Supplementary note: mutations in a 72-residue minibinder against a nucleotidyltransferase domain protein

The most distinctive residue of this site is the target's R39, an arginine on a loop, flanked by a second arginine, R38, and by G40. Around them lie the target's R72, the acids D42, D65 and D66, and a greasy loop stretch, L68 to Y71. The target is a nucleotidyltransferase domain protein from Novosphingobium sp.; the sequence shown may be one domain of it.

Target sequence: MNHGLSDDTVHRIVEVLGHFPELEKAVLFGSRAKGTYRRGSDIDLALVGTALDWLTIGRIYDALDDLLLPYRFSLIQFDQGTDPDVAAHISRVGIVLFERGNVGVGTGASVSIR

Starting binder: QESLRRLVLPYIRVGQEVYDAEYEGRSFASVEDVALGSPLFRRMFEIYELWERDEISDRELFDRMERALAAQ

Folding the sequences together gives this model.
């Protein structure tokens, strides 16, 4: 799946995400996951973690913003309360960029939320 | 050097907003209206357009915008 981000850009994002123990998984979705992106499209991430809260998501956003990339980030918390249509979209086209304790980052064609 | 890079981000964000609006079929100020505020803003948007059209790299986007800002 081509999401239009260089390997270096993905590596820098993943390195930041790894600093937050509350974050269990980050799934790319939206136009980049569907392949309908333009160069300047947002980076849409669904964040999974039972210990995540809005304060931690804010800290993740700030850390990603501090990378000074030419991309805006759009972050959502993804859990059992997520709208079923949104959850289905992410499961169908989502690309796992980060998963704690897993070396298969960025290889999935489908994502399951647990 | 990091501070100059941070100072050009708002110009990149404006370019992103213009292209988001056009892509979504929403009205937004024309390129001329967006550029009317200053010669610097016009130059920054021209650089952004090159990047959006995949004509320059991420590195060159920042390098050109930083040079334009430093020339003020």
């Amino acid at each position: 799946m081509n999401h239009g981000l260089s390997d270096d850009t993905v590596h820098r994002i993943v390195e930041v995400l790894g600093h937050f123990p509350e974050l269990e998984k980050a799934v790319l979705f939206g136009s980049r996951a569907k392949g309908t992106y333009r160069r300047g499209s947002d980076i849409d991430l669904a964040l999974v973690g039972t210990a995540l809260d809005w304060l931690t998501i804010g800290r993740i956003y700030d850390a990603l913003d501090d990378l000074l990339l030419p991309y805006r980030f759009s972050l959502i918390q993804f859990d059992q309360g997520t709208d079923p249509d949104v959850a289905a979209h992410i499961s169908r086209v989502g690309i796992v960029l980060f998963e704690r304790g897993n070396v298969g980052v960025g290889t999935g064609a489908s994502v399951s939320i647990r | 050097q990091e501070s100059l890079r941070r100072l050009v981000l708002p110009y990149i964000r404006v370019g992103q907003e213009v292209y988001d609006a056009e892509y979504e079929g929403r009205s937004f100020a024309s390129v001329e209206d967006v550029a009317l505020g200053s010669p610097l803003f016009r130059r920054m948007f021209e650089i952004y357009e090159l990047w959006e059209r995949d004509e320059i790299s991420d590195r060159e986007l920042f390098d050109r915008m930083e040079r334009a800002l430093a020339a003020q």

In the starting model, binder helix 1 runs along the target's L68, P70, R72 and R38. Binder W51 and E52 on helix 3, D54 on the following loop and D58 on helix 4 gather around R38 and R39. All structures here are computed, and every gain or loss in binding is a prediction, not a measurement. Each trial is compared with the parent, the best design so far, which is replaced only when a trial improves on it.

Trial 1 combines R to E at position 13, D to N at position 20 and I to V at position 56. In the parent, R13 lies against the target's R72, D20 forms salt bridges with R38 and R72 while sitting near the like-charged D42, and the backbone of I56 hydrogen-bonds to R39. The triple mutant is much less likely to bind, by the model, and the parent stays. The predicted complex is too uncertain for new contacts to be read. A likely contributor is the loss of D20's negative charge between two target arginines.

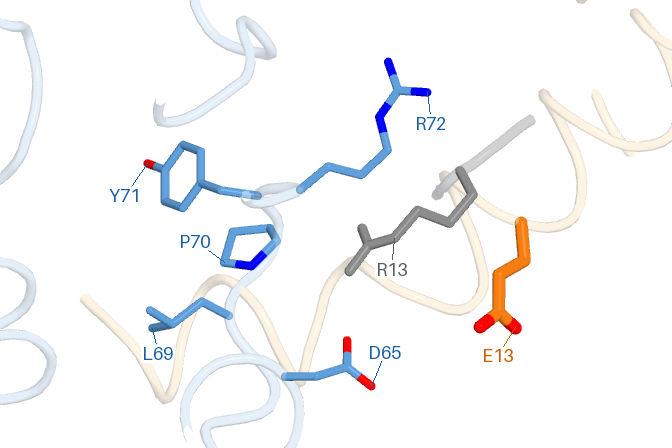
R to E at position 13, laid onto the parent's pose, with the old side chain in gray, the new one in orange and target residues D65, L69, P70, Y71 and R72 in blue. Dashes in these pictures mark polar contacts in a single prediction; the text goes by what most predictions agree on, which may be fewer bonds.

Trial 2 combines R to W at position 13, Y to D at position 19 and D to W at position 20. Y19 rests on the target's R38; R13 and D20 have the contacts described above. By the model, this variant too is much less likely to bind, so the parent is kept. No dependable placement emerges for the new side chains. Tryptophan at position 20 cannot replace the salt bridges of an acid, which may be part of the cost.

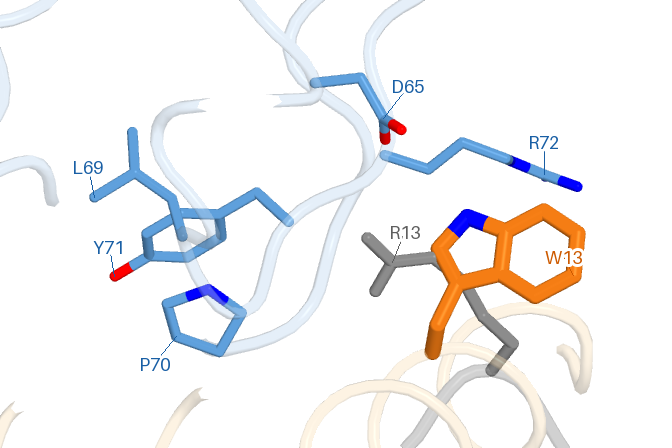
R to W at position 13, with target residues D65, L69, P70, Y71 and R72.

Trial 3 makes three mutations: R to I at position 6, Q to L at position 16 and F to Y at position 62. R6 pairs with the target's D66 and covers L68. The side chain of Q16 hydrogen-bonds to R72 and to the backbone of P70, while its own backbone bonds to R38. F62 packs against P70. The model rates the result much less likely to bind, and the parent remains. The new contacts cannot be read with confidence. Isoleucine and leucine lack the polar groups that R6 and Q16 use here, a plausible reason for the drop.

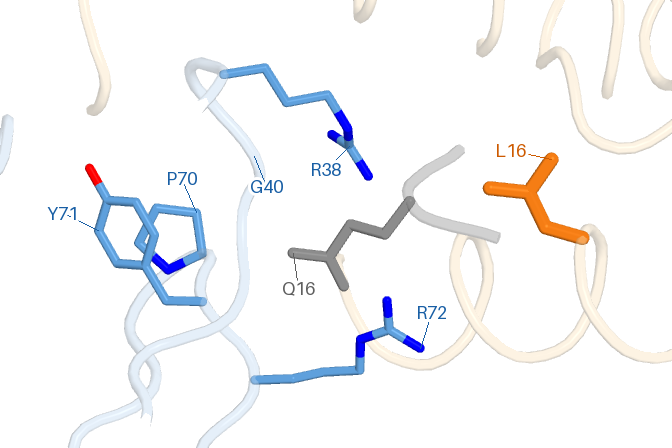
Q to L at position 16, laid onto the parent's pose, with target residues R38, G40, P70, Y71 and R72.

Trial 4 brings R to Y at position 13, Y to W at position 19 and W to Q at position 51. W51 is a hub of the parent's interface: its side chain spreads over the target's R39, G40, P70 and Y71, and its backbone hydrogen-bonds to R39. Binding becomes much less likely, by the model, and the parent is unchanged. The modelled complex is not settled enough to show what the new residues touch. Glutamine is smaller than tryptophan and has no aromatic ring, so lost coverage at position 51 may matter.

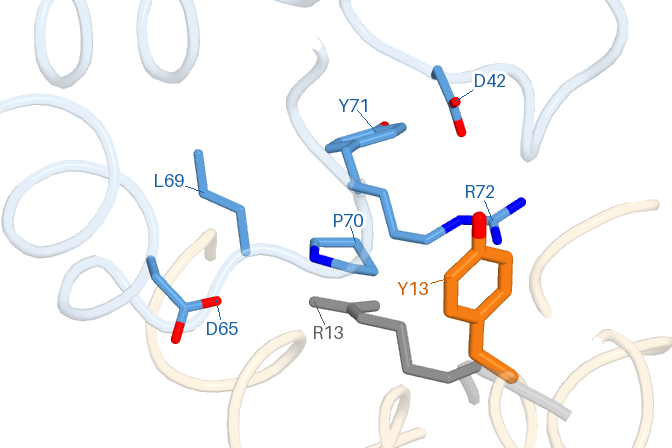
R to Y at position 13, laid onto the parent's pose, with target residues D42, D65, L69, P70, Y71 and R72.

Trial 5 pairs E to L at position 52 with D to P at position 58. E52 makes a salt bridge with the target's R38 and its side chain hydrogen-bonds to the backbone of R39 and G40; D58 makes a salt bridge with R39 and touches P70. The pair is much less likely to bind, by the model, and is not carried forward. Its contacts remain unresolved. Both mutations remove a negative charge facing an arginine, which probably weakens the fit.

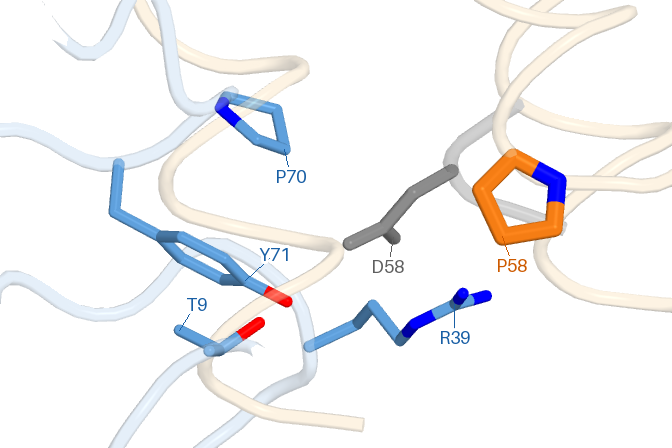
D to P at position 58, laid onto the parent's pose, with target residues T9, R39, P70 and Y71.

Trial 6 tests E to K at position 52, D to Q at position 54 and D to V at position 58. All three parent residues are acids in salt bridges: E52 with the target's R38, D54 and D58 with R39. Once more the model finds binding much less likely, and the parent holds. No reliable new contacts can be listed. Lysine at position 52 would put positive charge near R38, and the other two mutations remove negative charge, so repulsion and lost pairing are likely factors.

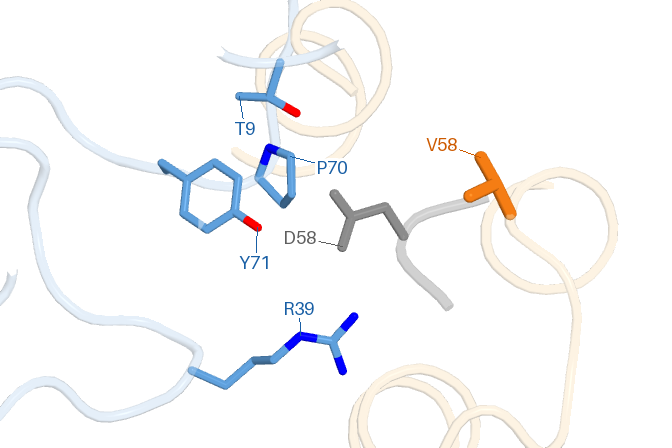
D to V at position 58, laid onto the parent's pose, with target residues T9, R39, P70 and Y71.

Trial 7 joins E to D at position 2, Y to G at position 19 and D to S at position 58. E2 lies on the target's L68, Y19 on R38, and D58 bridges to R39. This variant is much less likely to bind, by the model, leaving the parent in place. The prediction does not fix the new contacts. Serine is polar but uncharged, so it cannot keep the salt bridge to R39; the shares of the other two mutations are unknown.

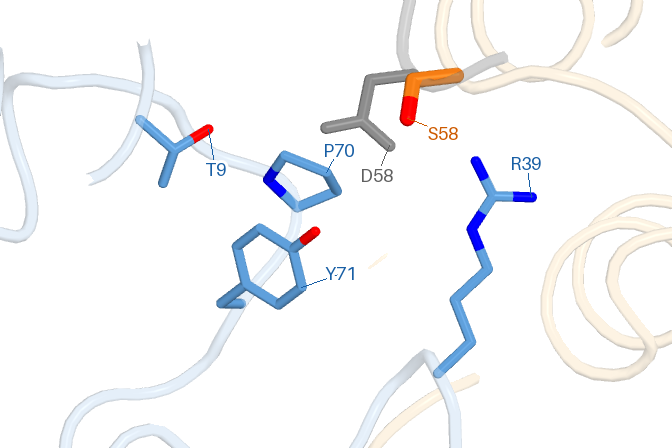
D to S at position 58, with target residues T9, R39, P70 and Y71.

Trial 8 pairs E to D at position 52 with D to M at position 58, at the two acids that face R38 and R39. The pair is less likely to bind, by the model, though the drop is smaller than in the trials above; the parent stays. Here the contacts can be read. D52 keeps the salt bridge with the target's R38 but loses the hydrogen bonds to the backbone of R39 and G40. M58 packs on L69, P70 and Y71 but gives up the salt bridge with R39. The added greasy contact apparently does not make up for the lost polar ones.

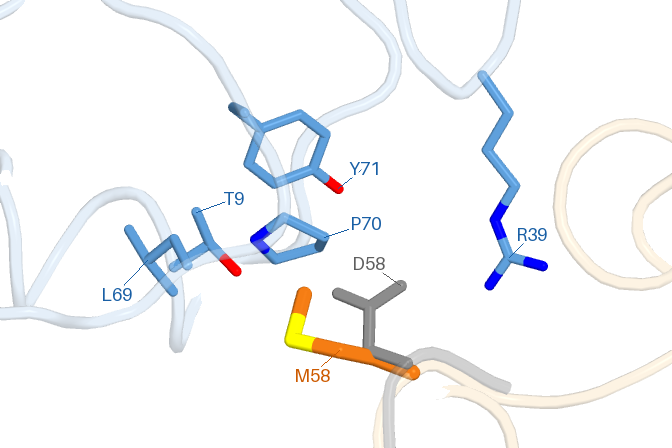
D to M at position 58, with target residues T9, R39, L69, P70 and Y71.

Trial 9 makes R to K at position 5, Y to L at position 48 and D to E at position 54. R5 covers the target's L68, Y48 only grazes R38 and G40, and D54 pairs with R39. The model again gives a much less likely binder, and the parent is retained. The new contacts are not defined. Two of these mutations preserve charge, so charge alone does not account for the result, and the contacts offer no clear explanation.

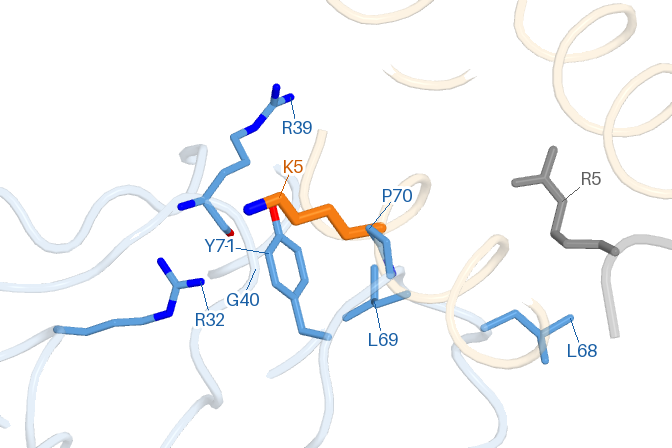
R to K at position 5, laid onto the parent's pose, with target residues R32, R39, G40, L68, L69, P70 and Y71.

Trial 10 combines E to Q at position 2, R to G at position 6 and Q to V at position 16. E2 and R6 both lie on the target's L68, R6 also pairs with D66, and Q16 bonds to R38, P70 and R72 as before. Much weaker binding is predicted, and the parent does not change. The model gives no firm view of the replacements. Glycine cannot pair with D66, and valine cannot supply Q16's side-chain hydrogen bonds, so lost polar contacts are a reasonable suspect.

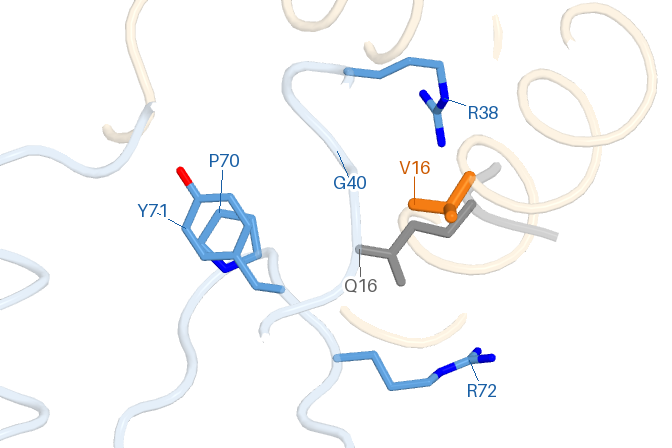
Q to V at position 16, with target residues R38, G40, P70, Y71 and R72.

Trial 11 introduces L to E at position 7, R to E at position 59 and L to I at position 61. L7 and R59 have no steady contact with the target; L61 packs on P70. This variant is more likely to bind, by the model, and becomes the new parent. E7 and E59 still make no steady contact, and I61 only grazes P70, while the unchanged D58 now reaches Y71 and F62 reaches L68. The added negative charge may suit a site with several arginines, but the three mutations cannot be separated.

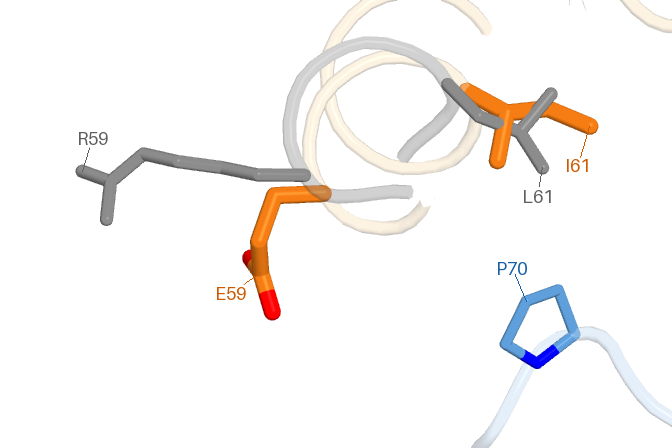
L to I at position 61 and R to E at position 59, with target residue P70.

Trial 12 adds V to A at position 8 and G to L at position 37, two helix positions without steady target contact. The result is more likely to bind, by the model, and it becomes the parent. Neither new residue gains a steady contact, and E52 even loses its hydrogen bond to the backbone of the target's R39. The contacts therefore do not explain the gain.

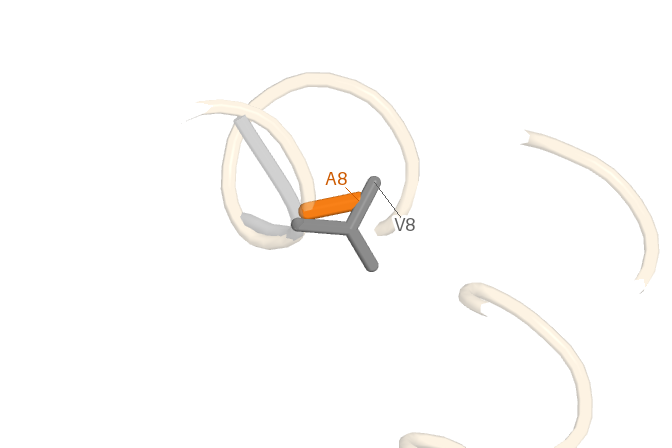
V to A at position 8, with no target residue close enough to be drawn.

Trial 13 pairs R to D at position 13 with I to W at position 56. In the current parent, R13 makes a salt bridge with the target's D65, hydrogen-bonds to the backbone of Y71 and lies on R72; the backbone of I56 bonds to R39. By the model, the pair is much less likely to bind, and the parent is kept. Its new contacts stay undetermined. An acid at position 13 would face D65 with like charge, a probable penalty.

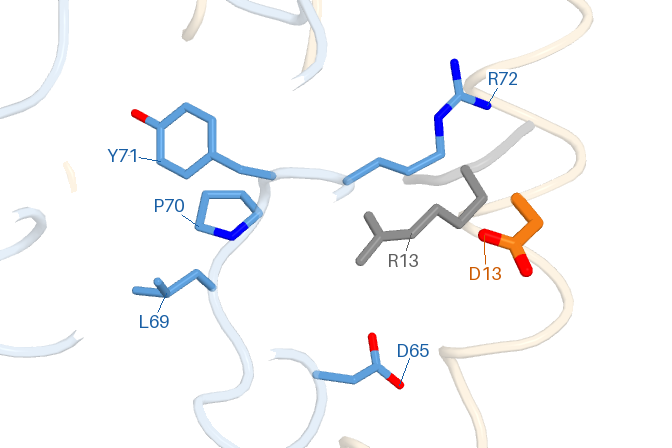
R to D at position 13, laid onto the parent's pose, with target residues D65, L69, P70, Y71 and R72.

Trial 14 combines R to H at position 6, W to E at position 51 and S to W at position 57. R6 pairs with the target's D66, W51 covers R39, G40, P70 and Y71, and S57 just brushes R39. Binding is much less likely, by the model, so the parent survives. The new arrangement is too uncertain to describe. Glutamate could in principle attract R39, but it lacks the broad aromatic surface of W51, which may be the greater loss.

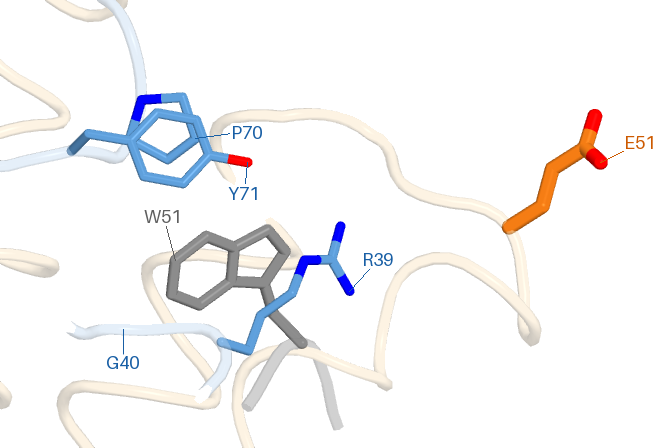
W to E at position 51, laid onto the parent's pose, with target residues R39, G40, P70 and Y71.

Trial 15 changes two neighbours, W to D at position 51 and E to N at position 52. W51 has the contacts just described; E52 pairs with the target's R38 and hydrogen-bonds to the backbone of G40. The double mutant is much less likely to bind, by the model, and the parent stands. No trustworthy contacts replace the old ones. The mutations remove an aromatic ring and a charge paired with R38, and either loss could contribute.

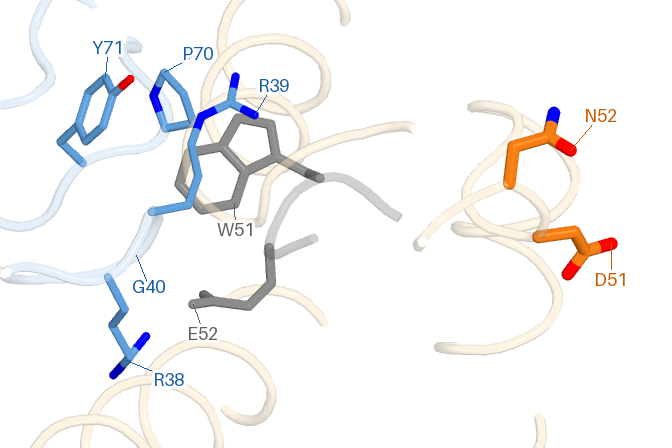
W to D at position 51 and E to N at position 52, laid onto the parent's pose, with target residues R38, R39, G40, P70 and Y71.

Trial 16 brings Y to E at position 23, A to P at position 29 and D to G at position 54. Y23 only skims the target's T36, A29 has no steady contact, and D54 makes a salt bridge with R39. The triple mutant is more likely to bind, by the model, and becomes the parent. E23 forms a salt bridge with R38, G54 hardly meets R39, and E52 regains its hydrogen bond to the backbone of R39 and also packs on that residue. The new charge pairing at position 23 may help, though no trial isolates it.

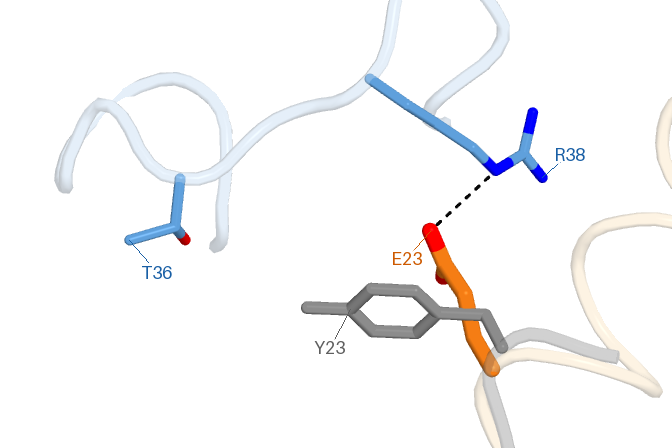
Y to E at position 23, with target residues T36 and R38.

Trial 17 makes E to A at position 23, Y to I at position 48 and F to I at position 62. E23 pairs with the target's R38, Y48 hydrogen-bonds to R38, and F62 packs on L68, L69 and P70. The model makes this variant much less likely to bind, and the parent remains. A23 scarcely meets R38, I48 has no steady contact, and I62 keeps only P70. Elsewhere, I12 loses P70, and Q16 loses its backbone bond to R38 and its packing on R72. Loss of polar partners for R38 and of aromatic surface are both likely causes.

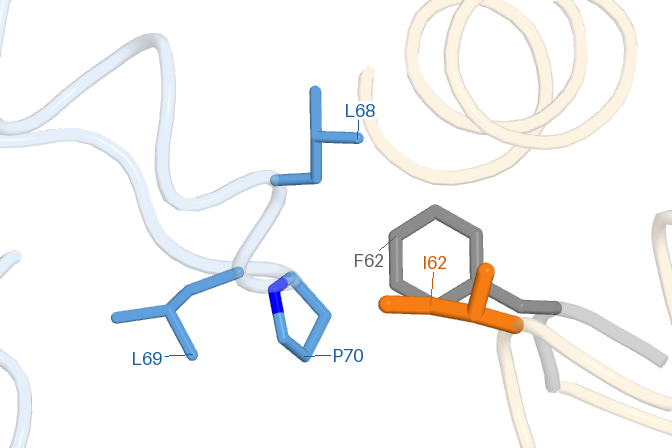
F to I at position 62, with target residues L68, L69 and P70.

Trial 18 combines F to M at position 41, M to R at position 65 and A to L at position 70, none of which has a steady target contact in the parent. Even so, the variant is much less likely to bind, by the model, and the parent is kept. The new residues also make no steady contact, and the only listed loss is Q16's packing on the target's R72. That seems too little to explain so large a drop; an effect on the binder's own fold is possible but not shown.

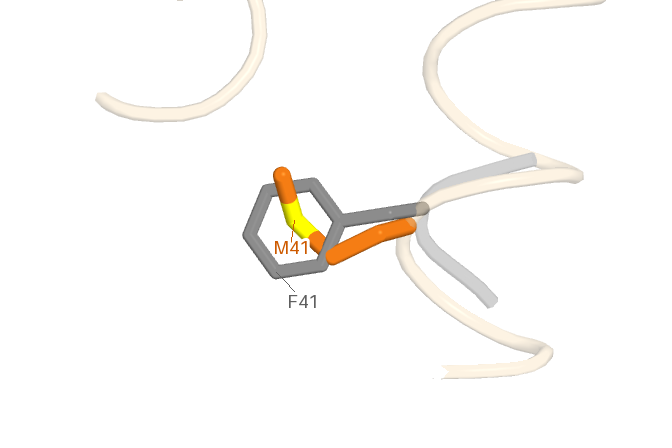
F to M at position 41, with no target residue close enough to be drawn.

Trial 19 joins I to K at position 12, E to W at position 55 and F to V at position 62. I12 packs on the target's P70, E55 has only a marginal contact with R39, and F62 covers L68, L69 and P70. Binding is much less likely, by the model, and the parent is unchanged. The new contacts cannot be assigned. A charged lysine and a smaller valine are probably poorer partners for this greasy patch.

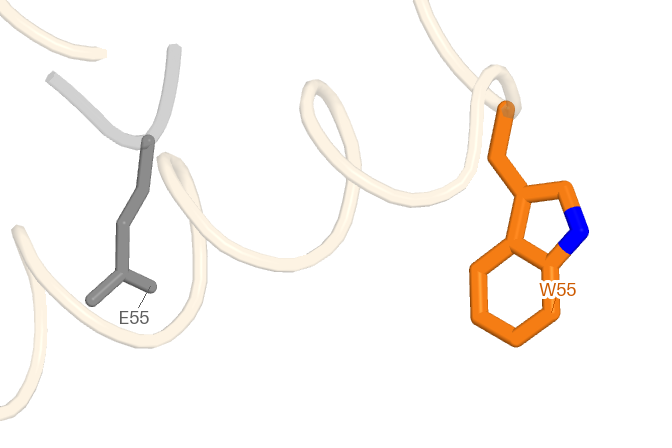
E to W at position 55, laid onto the parent's pose, with no target residue close enough to be drawn.

The best design overall is the parent set in trial 16. It differs from the start by E at position 7, A at 8, E at 23, P at 29, L at 37, G at 54, E at 59 and I at 61, and it is much more likely to bind than the start, by the model.

Final binder: QESLRREALPYIRVGQEVYDAEEEGRSFPSVEDVALLSPLFRRMFEIYELWERGEISDEEIFDRMERALAAQ

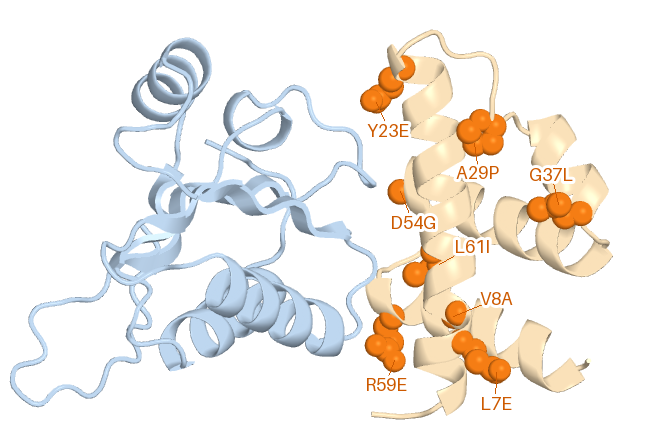
The whole final complex, with the target in pale blue, the binder in pale orange and the side chains that differ from the start as orange spheres.

What this target wants from a binder, as far as the predictions favor anything, is negative charge around its arginines and a snug cover over its greasy loop. Acids at binder positions 20, 52 and 58 face R38, R39 and R72, and every trial that removes one of these charges does worse. Shortening E52 to aspartate also accompanies a loss, but D58 changes in the same trial. Glutamate at position 23 appears useful beside R38. Position 54 is more forgiving: glycine there occurs in an improved design, despite the lost salt bridge.

W51 looks best left as a large aromatic, since Q, E and D all appear only in much weaker variants. F62 likewise favors an aromatic without an added hydroxyl, and I12 a greasy side chain, while position 61 accepts isoleucine. Arginines at positions 6 and 13 suit the target's D66 and D65, and Q16 offers polar contacts that leucine and valine cannot. The predictions advise against positive charge facing R38, an acid facing D65, and small or charged replacements for W51. Residues away from the target matter too, as trials 11, 12 and 18 show, in ways the contacts do not explain. Because every trial changes several positions at once, each of these lessons is a lean, not a proof.